# Nanobody design against a bacterial PTS subunit IIB

The target is subunit IIB of a bacterial PTS sugar transporter.

Target sequence: MKFQAMCSSGLGSSFLVEMNIKQALENIGLTDFEVSHSDIGGATKNDADVFIVGRDLEDATKEFTPRIVLNSIIDKEELEEKLRAFLQENGQI

Starting nanobody, numbered sequentially along the chain: QVQLVESGGGLVQPGRSLRLSCAASGYTISFSEVAWYRQAPGKQRELVASIFLGSIIYYADSVKGRFTISRDNGKNTVYLQMNSLKPEDTAVYYCNVEEYDYWGQGTQVTVSS

A model of the two together, with the target as the first chain:
């Protein structure tokens, strides 16, 4: 299952979010995953199975579904809880 | 087919209260983030509040302490309790499922003397 963090062009935070996604998925116990990141300008809808975005990009990423919207990209508890619920709803765990 | 139906809007005087409801059908919202947005005439749509699992809750600064978001999973419904309403709260209010960008049709709230 492929996960992609998306960020604004020129921001350095997307690899932090990518790392936090990897850690969260390991904590959840998902075994078959890929995690990447991209800026919004370089992304297409087929780049991932799930997109992870900050609230500041909510309007710009409406076509990138399914997606998880984070109120804080540094809140690891928010990220893990939202990932776990999404995976549970989609029968992955 | 997924439907989100907002209700509870109306015309009220400043300082009064309204409770909005967002009822979902064709989709179980228990594990989803449900958000309330509003759009005033001539303005961009803005996030008002969101709720995930009943424990991860966000409020815009302009509504903190006045609005409360909640959910009733047994009724597959999310609520927005709006207290101490101001003319600036006048807008069409929409509910949304963030993960799939599902939207309702909106309910009008008008706060005026």

All structures and binding effects described here are computed, not measured.

## Ser55Arg/Ile56Tyr/Glu98Gln

What does Ser55Arg/Ile56Tyr/Glu98Gln, in the nanobody's CDR2 and CDR3 loops, do to the starting design?

The modelled interface improves, and this design becomes the template, the best so far, on which further substitutions are made. Ser55 hydrogen-bonds to target Glu81, whereas the binder's new Arg55 forms salt bridges with Glu77 and Glu81 on that acidic helix. Tyr56 keeps isoleucine's contact with target Glu78 and Glu81 and adds hydrogen bonds. Gln98 gives up salt bridges to target Arg55 and Arg67, but replaces a like-charge encounter with Glu58 by a hydrogen bond. Any of these could contribute.

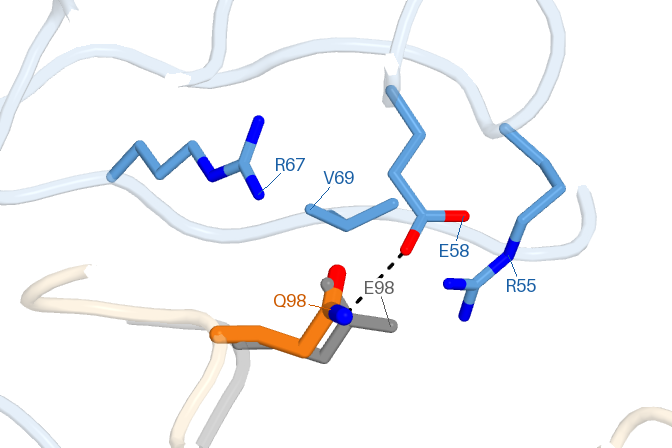
Glu98Gln beside target Arg55, Glu58 and Arg67, with the old side chain gray, the new one orange and target residues blue. In every panel, a dashed line is a polar contact in that particular model; the text goes by what most predictions agree on, which may be fewer bonds.

## Leu53Met/Tyr56Leu/Glu99Val

How does Leu53Met/Tyr56Leu/Glu99Val, in the same loops, compare with the template?

The modelled interface deteriorates. Leu56 still rests against target Glu78 but loses tyrosine's hydrogen bonds and its contact with Glu81, a plausible cost. Met53, like leucine, only grazes the target. Val99 keeps the backbone pairing with target Arg67 and meets Pro66 and Phe86, yet the combination is not retained.

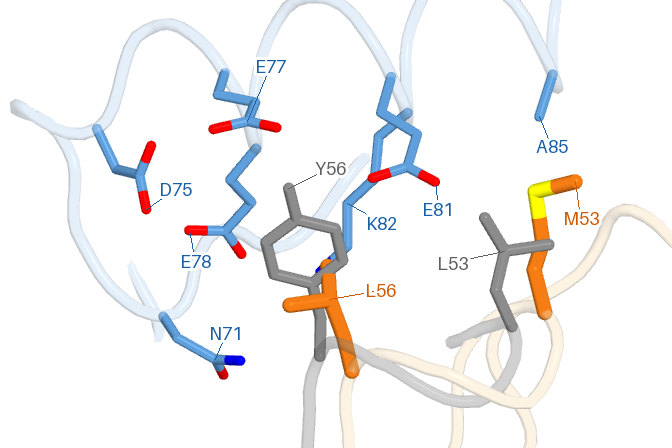
Tyr56Leu and Leu53Met near target Glu78, Glu81 and Ala85.

## Glu33Gln

What follows from Glu33Gln in CDR1?

The modelled interface deteriorates sharply, and the nanobody can no longer be placed reliably. Glu33 forms salt bridges with target Arg55 and Lys82. Glutamine is similar in size but neutral, so the negative charge probably matters.

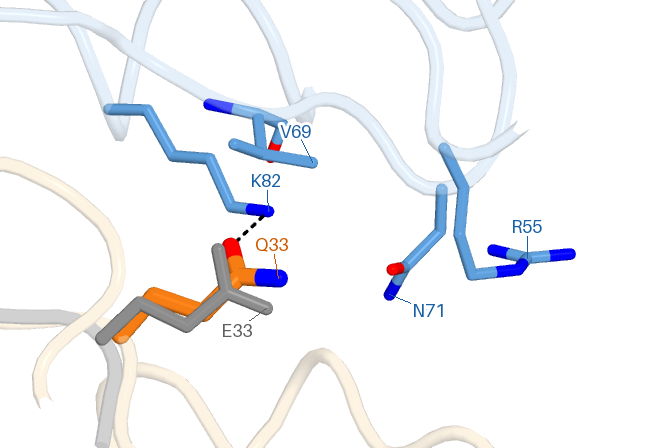
Glu33Gln with target Arg55 and Lys82.

## Phe52Tyr/Tyr58Ser

How does CDR2 respond to Phe52Tyr/Tyr58Ser?

The modelled interface deteriorates greatly, with no dependable binding geometry. In the template, Phe52 lies against target Glu81, Lys82 and Ala85, and Tyr58 against target Arg55. The added hydroxyl may crowd the first site, or the small serine may leave a gap at the second.

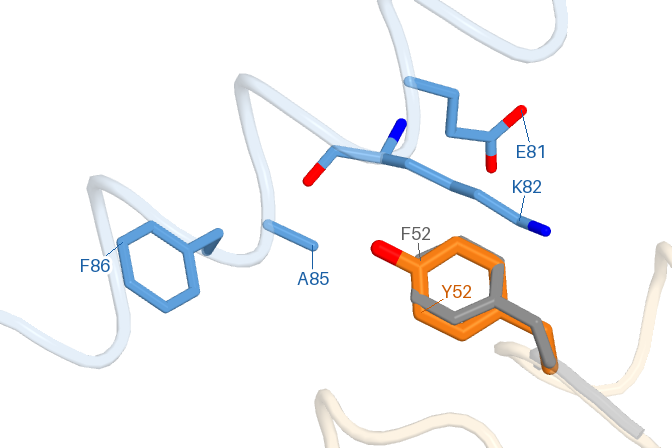
Phe52Tyr among target Glu81, Lys82, Ala85 and Phe86.

## Leu53Asn

What is the effect of Leu53Asn in CDR2?

A large improvement appears in the modelled interface, making this the template. Leucine scarcely reaches target Glu81, while asparagine hydrogen-bonds to it. An amide likely suits this carboxylate better than a hydrocarbon does. Binder Phe31 also gains contact with target Gln88.

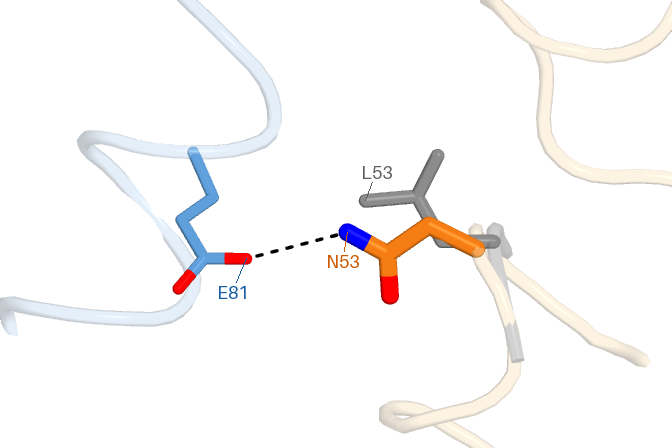
Leu53Asn next to target Glu81.

## Tyr56Pro

What happens with Tyr56Pro, also in CDR2?

The modelled interface deteriorates severely. Tyr56 lies against target Glu78 and Glu81 and hydrogen-bonds to the Glu78 backbone, whereas proline makes no lasting contact. Its constrained backbone may also reshape the loop. Farther away, binder Tyr37 loses its hold on target Lys62.

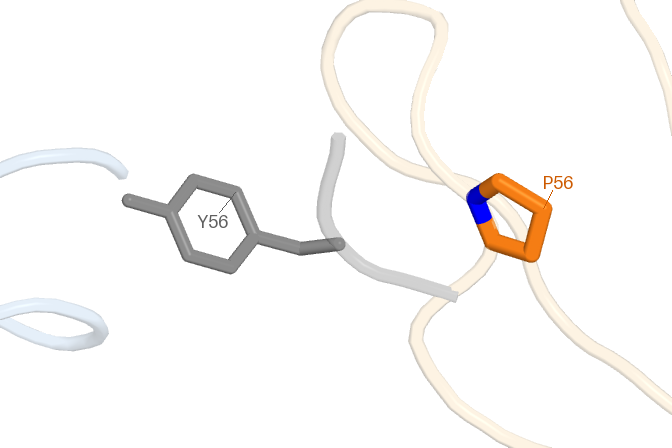
Tyr56Pro, with the old binder overlaid on the new pose and no target residue near enough to draw.

## Phe52Val/Arg55Ile/Tyr100Lys

Where does Phe52Val/Arg55Ile/Tyr100Lys, spanning CDR2 and CDR3, lead?

It leads to a major deterioration of the modelled interface and an uncertain placement. Valine offers less surface than Phe52, and isoleucine cannot reproduce the binder's salt bridges to target Glu77 and Glu81. Lysine replaces the Tyr100 ring, which rests on target Pro66 and hydrogen-bonds to Asn90. The costs cannot be separated.

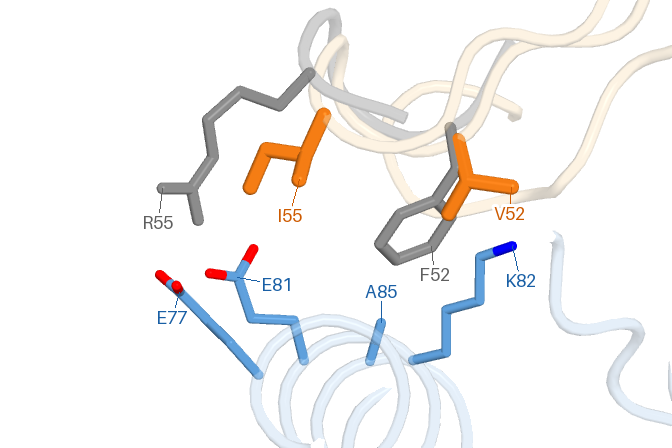
Phe52Val and Arg55Ile near target Glu77, Glu81, Lys82 and Ala85, with the variant overlaid on the earlier design's pose.

## Tyr56Ile/Gln98Glu

What comes of Tyr56Ile/Gln98Glu, which restores the starting residues at these positions?

The modelled interface deteriorates. Ile56 fails to maintain tyrosine's contacts with target Glu78 and Glu81. Glu98 regains salt bridges to target Arg55 and Arg67, but again puts negative charge near Glu58, which Gln98 hydrogen-bonds to. The template's pair is favored, though either member could be responsible.

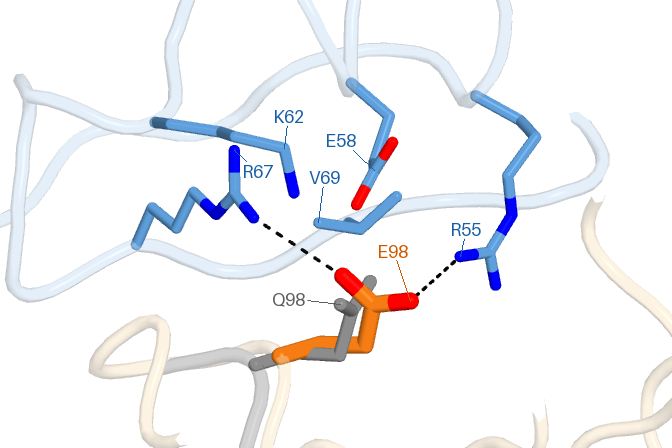
Gln98Glu among target Arg55, Glu58 and Arg67.

## Phe31His/Glu33Asp

How does Phe31His/Glu33Asp in CDR1 fare?

The modelled interface deteriorates heavily, and no trustworthy pose emerges. Histidine is smaller and more polar than Phe31, which covers target Ala85, Gln88 and Glu89. Aspartate keeps the charge of Glu33 but may be too short to span target Arg55 and Lys82. Either could explain the result.

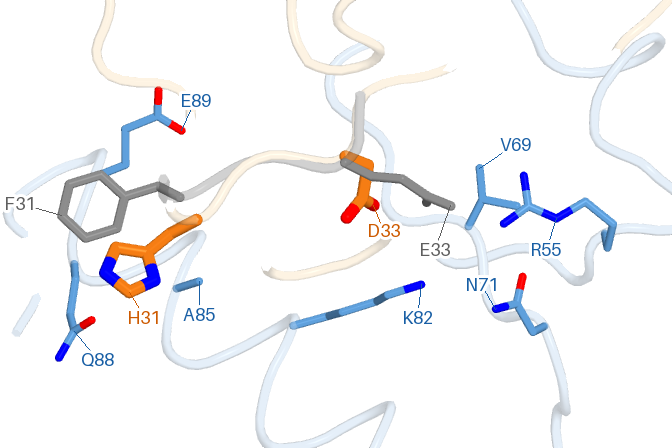
Glu33Asp and Phe31His near target Arg55, Lys82, Ala85, Gln88 and Glu89, with the variant overlaid on the earlier design's pose.

## Phe52Leu/Ile57Leu/Tyr58Phe

What does the CDR2 combination Phe52Leu/Ile57Leu/Tyr58Phe do?

Although each swap looks conservative, the modelled interface deteriorates greatly. Leu52 keeps contact with target Lys82 and Ala85 but not Glu81. Leu57 loses isoleucine's faint touch on target Asn71, and Phe58 lies against Asn71 instead of target Arg55. Binder Tyr27 and Tyr37 lose contacts too, suggesting a disturbance beyond this loop.

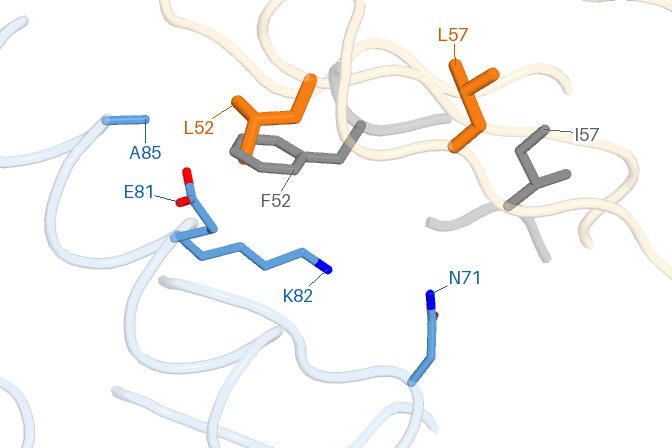
Phe52Leu and Ile57Leu with target Asn71, Glu81, Lys82 and Ala85.

## Tyr27His

What difference does Tyr27His make in CDR1?

The modelled interface is essentially unchanged, so the template keeps tyrosine. Histidine preserves the hydrogen bond to target Glu89 without tyrosine's packing against it, suggesting that this packing contributes little.

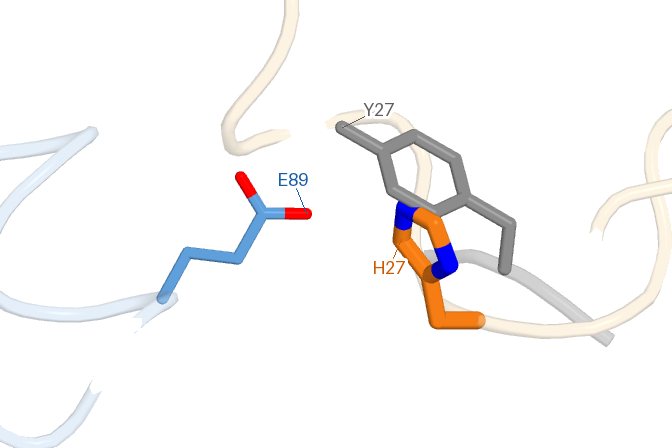
Tyr27His beside target Glu89.

## Phe31Tyr

How does Phe31Tyr, in the same loop, compare?

The modelled interface holds about level, and phenylalanine stays. Either ring covers target Ala85, Gln88 and Glu89, and the hydroxyl appears to be accommodated without adding a useful interaction.

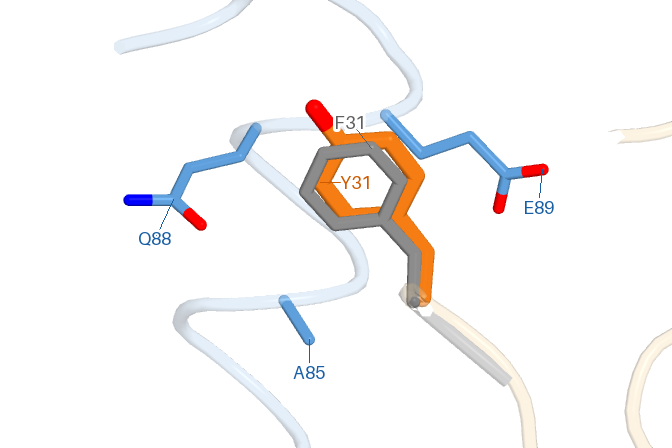
Phe31Tyr against target Ala85, Gln88 and Glu89.

## Glu99Tyr

What results from Glu99Tyr in CDR3?

The modelled interface deteriorates markedly. Tyr99 keeps glutamate's backbone pairing with target Arg67, adds contact with Ile68 and Phe86, and hydrogen-bonds to the Lys82 backbone. Binder Tyr37 loses its hydrogen bond to target Lys62, but the contacts do not readily explain so large a decline.

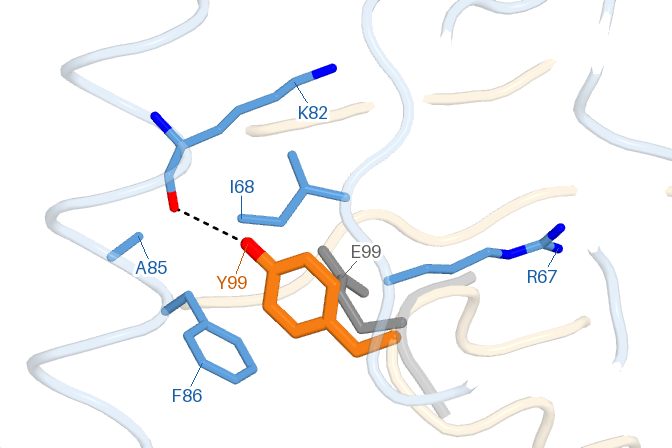
Glu99Tyr near target Arg67, Ile68, Lys82 and Phe86.

## Phe31Leu/Arg55Asp

What happens when Phe31Leu/Arg55Asp alters CDR1 and CDR2 together?

The modelled interface deteriorates steeply, and the nanobody shifts position. Neither new residue holds a stable contact. Leucine loses the ring's coverage of target Ala85, Gln88 and Glu89. Aspartate reverses the charge that pairs with target Glu77 and Glu81, so repulsion may contribute.

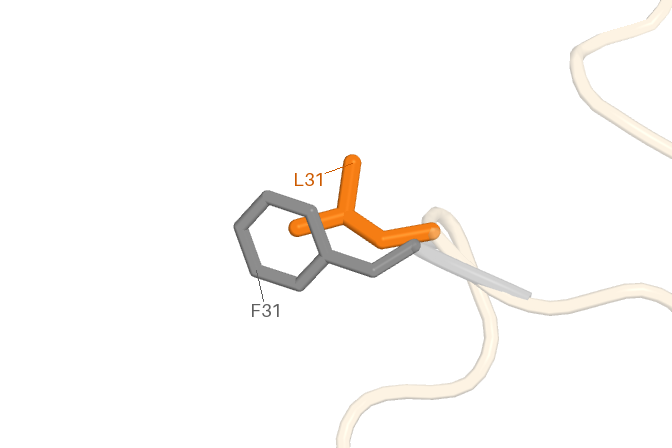
Phe31Leu, with the old binder overlaid on the new pose and no target residue within drawing range.

## Phe31His/Ser32Tyr/Tyr56Arg

How do these loops respond to Phe31His/Ser32Tyr/Tyr56Arg?

A large deterioration of the modelled interface follows. His31 keeps contact with target Glu89 but loses Ala85 and Gln88, while Tyr32 meets Glu89 more fully than serine does. Arg56 trades tyrosine's hydrogen bond to the target Glu78 backbone for salt bridges with Asp75 and Glu81. These complementary charges do not rescue a design that also sheds contacts at binder Tyr27, Tyr37 and Ser50.

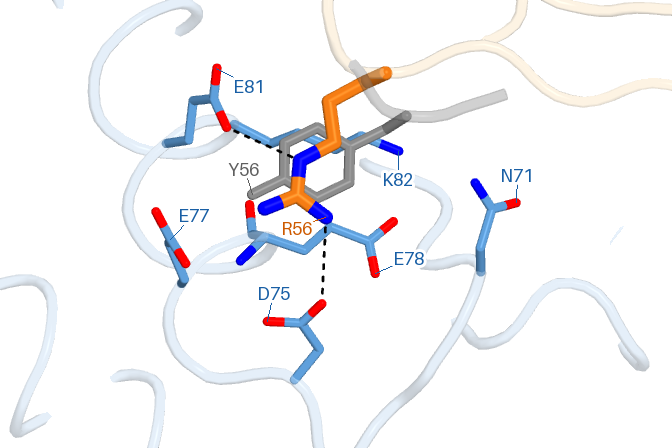
Tyr56Arg near target Asp75, Glu78 and Glu81.

## Tyr58Leu/Tyr100Ala

What is the outcome of Tyr58Leu/Tyr100Ala, in CDR2 and CDR3?

The modelled interface deteriorates substantially. Leu58 still lies against target Arg55, but Ala100 merely brushes Thr65, losing tyrosine's contact with Pro66 and hydrogen bond to Asn90. That makes position 100 the likelier cause, although neither substitution is tested alone.

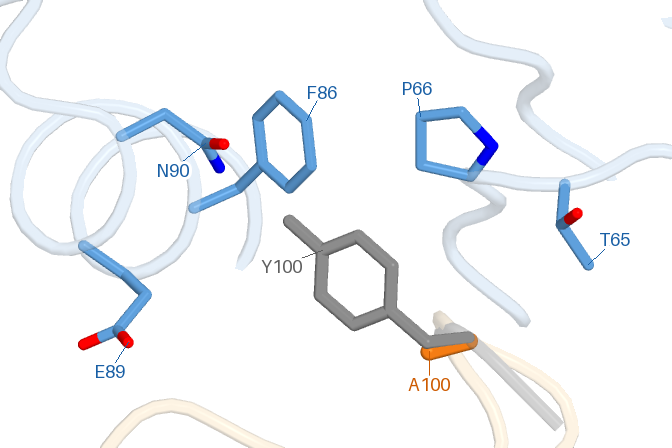
Tyr100Ala with target Thr65, Pro66 and Asn90.

## Tyr27Arg/Phe52Asn/Tyr56Phe

How does Tyr27Arg/Phe52Asn/Tyr56Phe, across CDR1 and CDR2, perform?

The modelled interface deteriorates drastically, leaving the pose unresolved. Arg27 could in principle pair with tyrosine's partner, target Glu89. However, Asn52 removes the ring lying on target Glu81, Lys82 and Ala85, and Phe56 lacks a hydroxyl to offer the Glu78 backbone. The individual effects remain unknown.

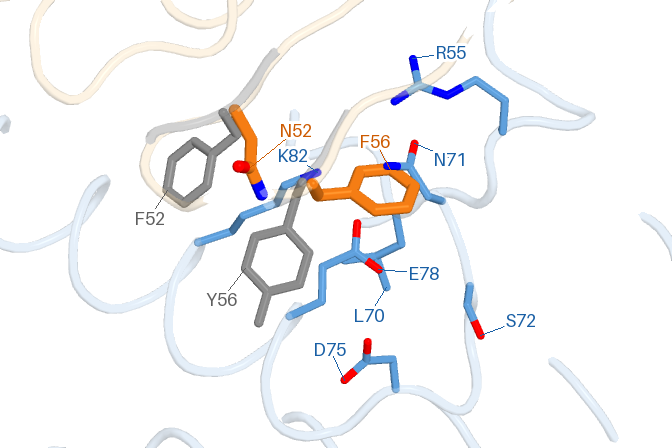
Tyr56Phe and Phe52Asn near target Asn71, Asp75, Glu78 and Lys82, with the variant overlaid on the earlier design's pose.

## Tyr27His/Ile57Phe

What does Tyr27His/Ile57Phe, in the same loops, bring?

The modelled interface improves, and both substitutions enter the template. His27 keeps the hydrogen bond to target Glu89. Where Ile57 only skims target Asn71, Phe57 hydrogen-bonds to it through its own backbone. Since Tyr27His alone makes little difference, Ile57Phe probably drives the gain, perhaps by repositioning the loop. Binder Asp101 also gains a salt bridge with target Lys62, while Ser50 and Gln98 lose hydrogen bonds to target Arg55 and Glu58, respectively.

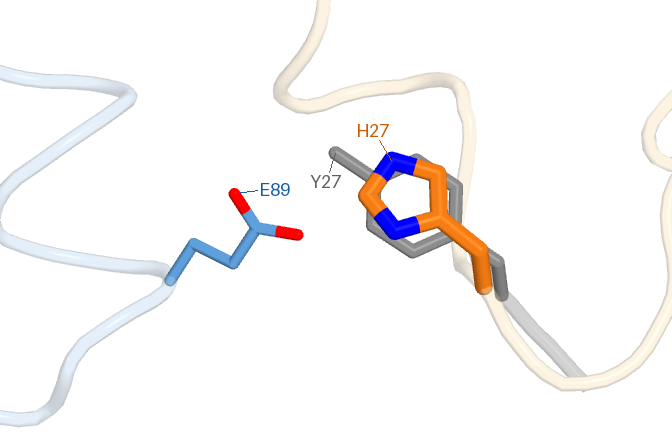
Tyr27His with target Glu89.

## The resulting nanobody

The best design overall carries Tyr27His/Leu53Asn/Ser55Arg/Ile56Tyr/Ile57Phe/Glu98Gln. Its modelled interface is greatly improved over the start and is predicted with confidence.

Final sequence: QVQLVESGGGLVQPGRSLRLSCAASGHTISFSEVAWYRQAPGKQRELVASIFNGRYFYYADSVKGRFTISRDNGKNTVYLQMNSLKPEDTAVYYCNVQEYDYWGQGTQVTVSS

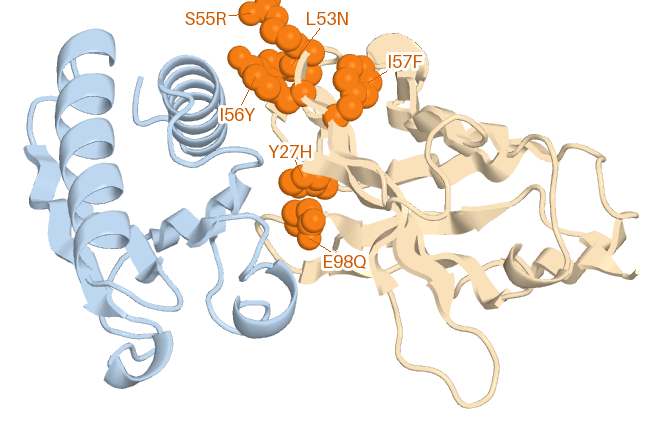
The final complex, with the target pale blue, the binder pale orange and side chains that differ from the start as orange spheres.

## What this target favors

Along the target helix from Glu77 to Asn90, the predictions favor aromatic rings accompanied by hydrogen-bond donors. Binder position 31 accepts phenylalanine or tyrosine, and position 27 tyrosine or histidine. Every design replacing Phe52 fares much worse, though always alongside other substitutions. Around target Glu78 and Glu81, the favored binder residues are Asn53, Arg55 and Tyr56, with the clearest evidence for Asn53.

The target's basic residues are met by acids: binder Glu33 bridges target Arg55 and Lys82, and binder Asp101 pairs with Lys62. Near target Glu58, the best design uses neutral Gln98 and framework Tyr37. The backbone of binder residues 98 and 99 bonds to target Arg67, Tyr100 rests on Pro66, and Phe57 appears to help its own backbone reach Asn71.

The predictions argue most directly against glutamine at binder position 33, proline at 56 and tyrosine at 99. Combined substitutions also caution against an acid at 55 and against shrinking the rings at 31, 52 and 100. Extra contacts or salt bridges alone do not ensure better predicted binding.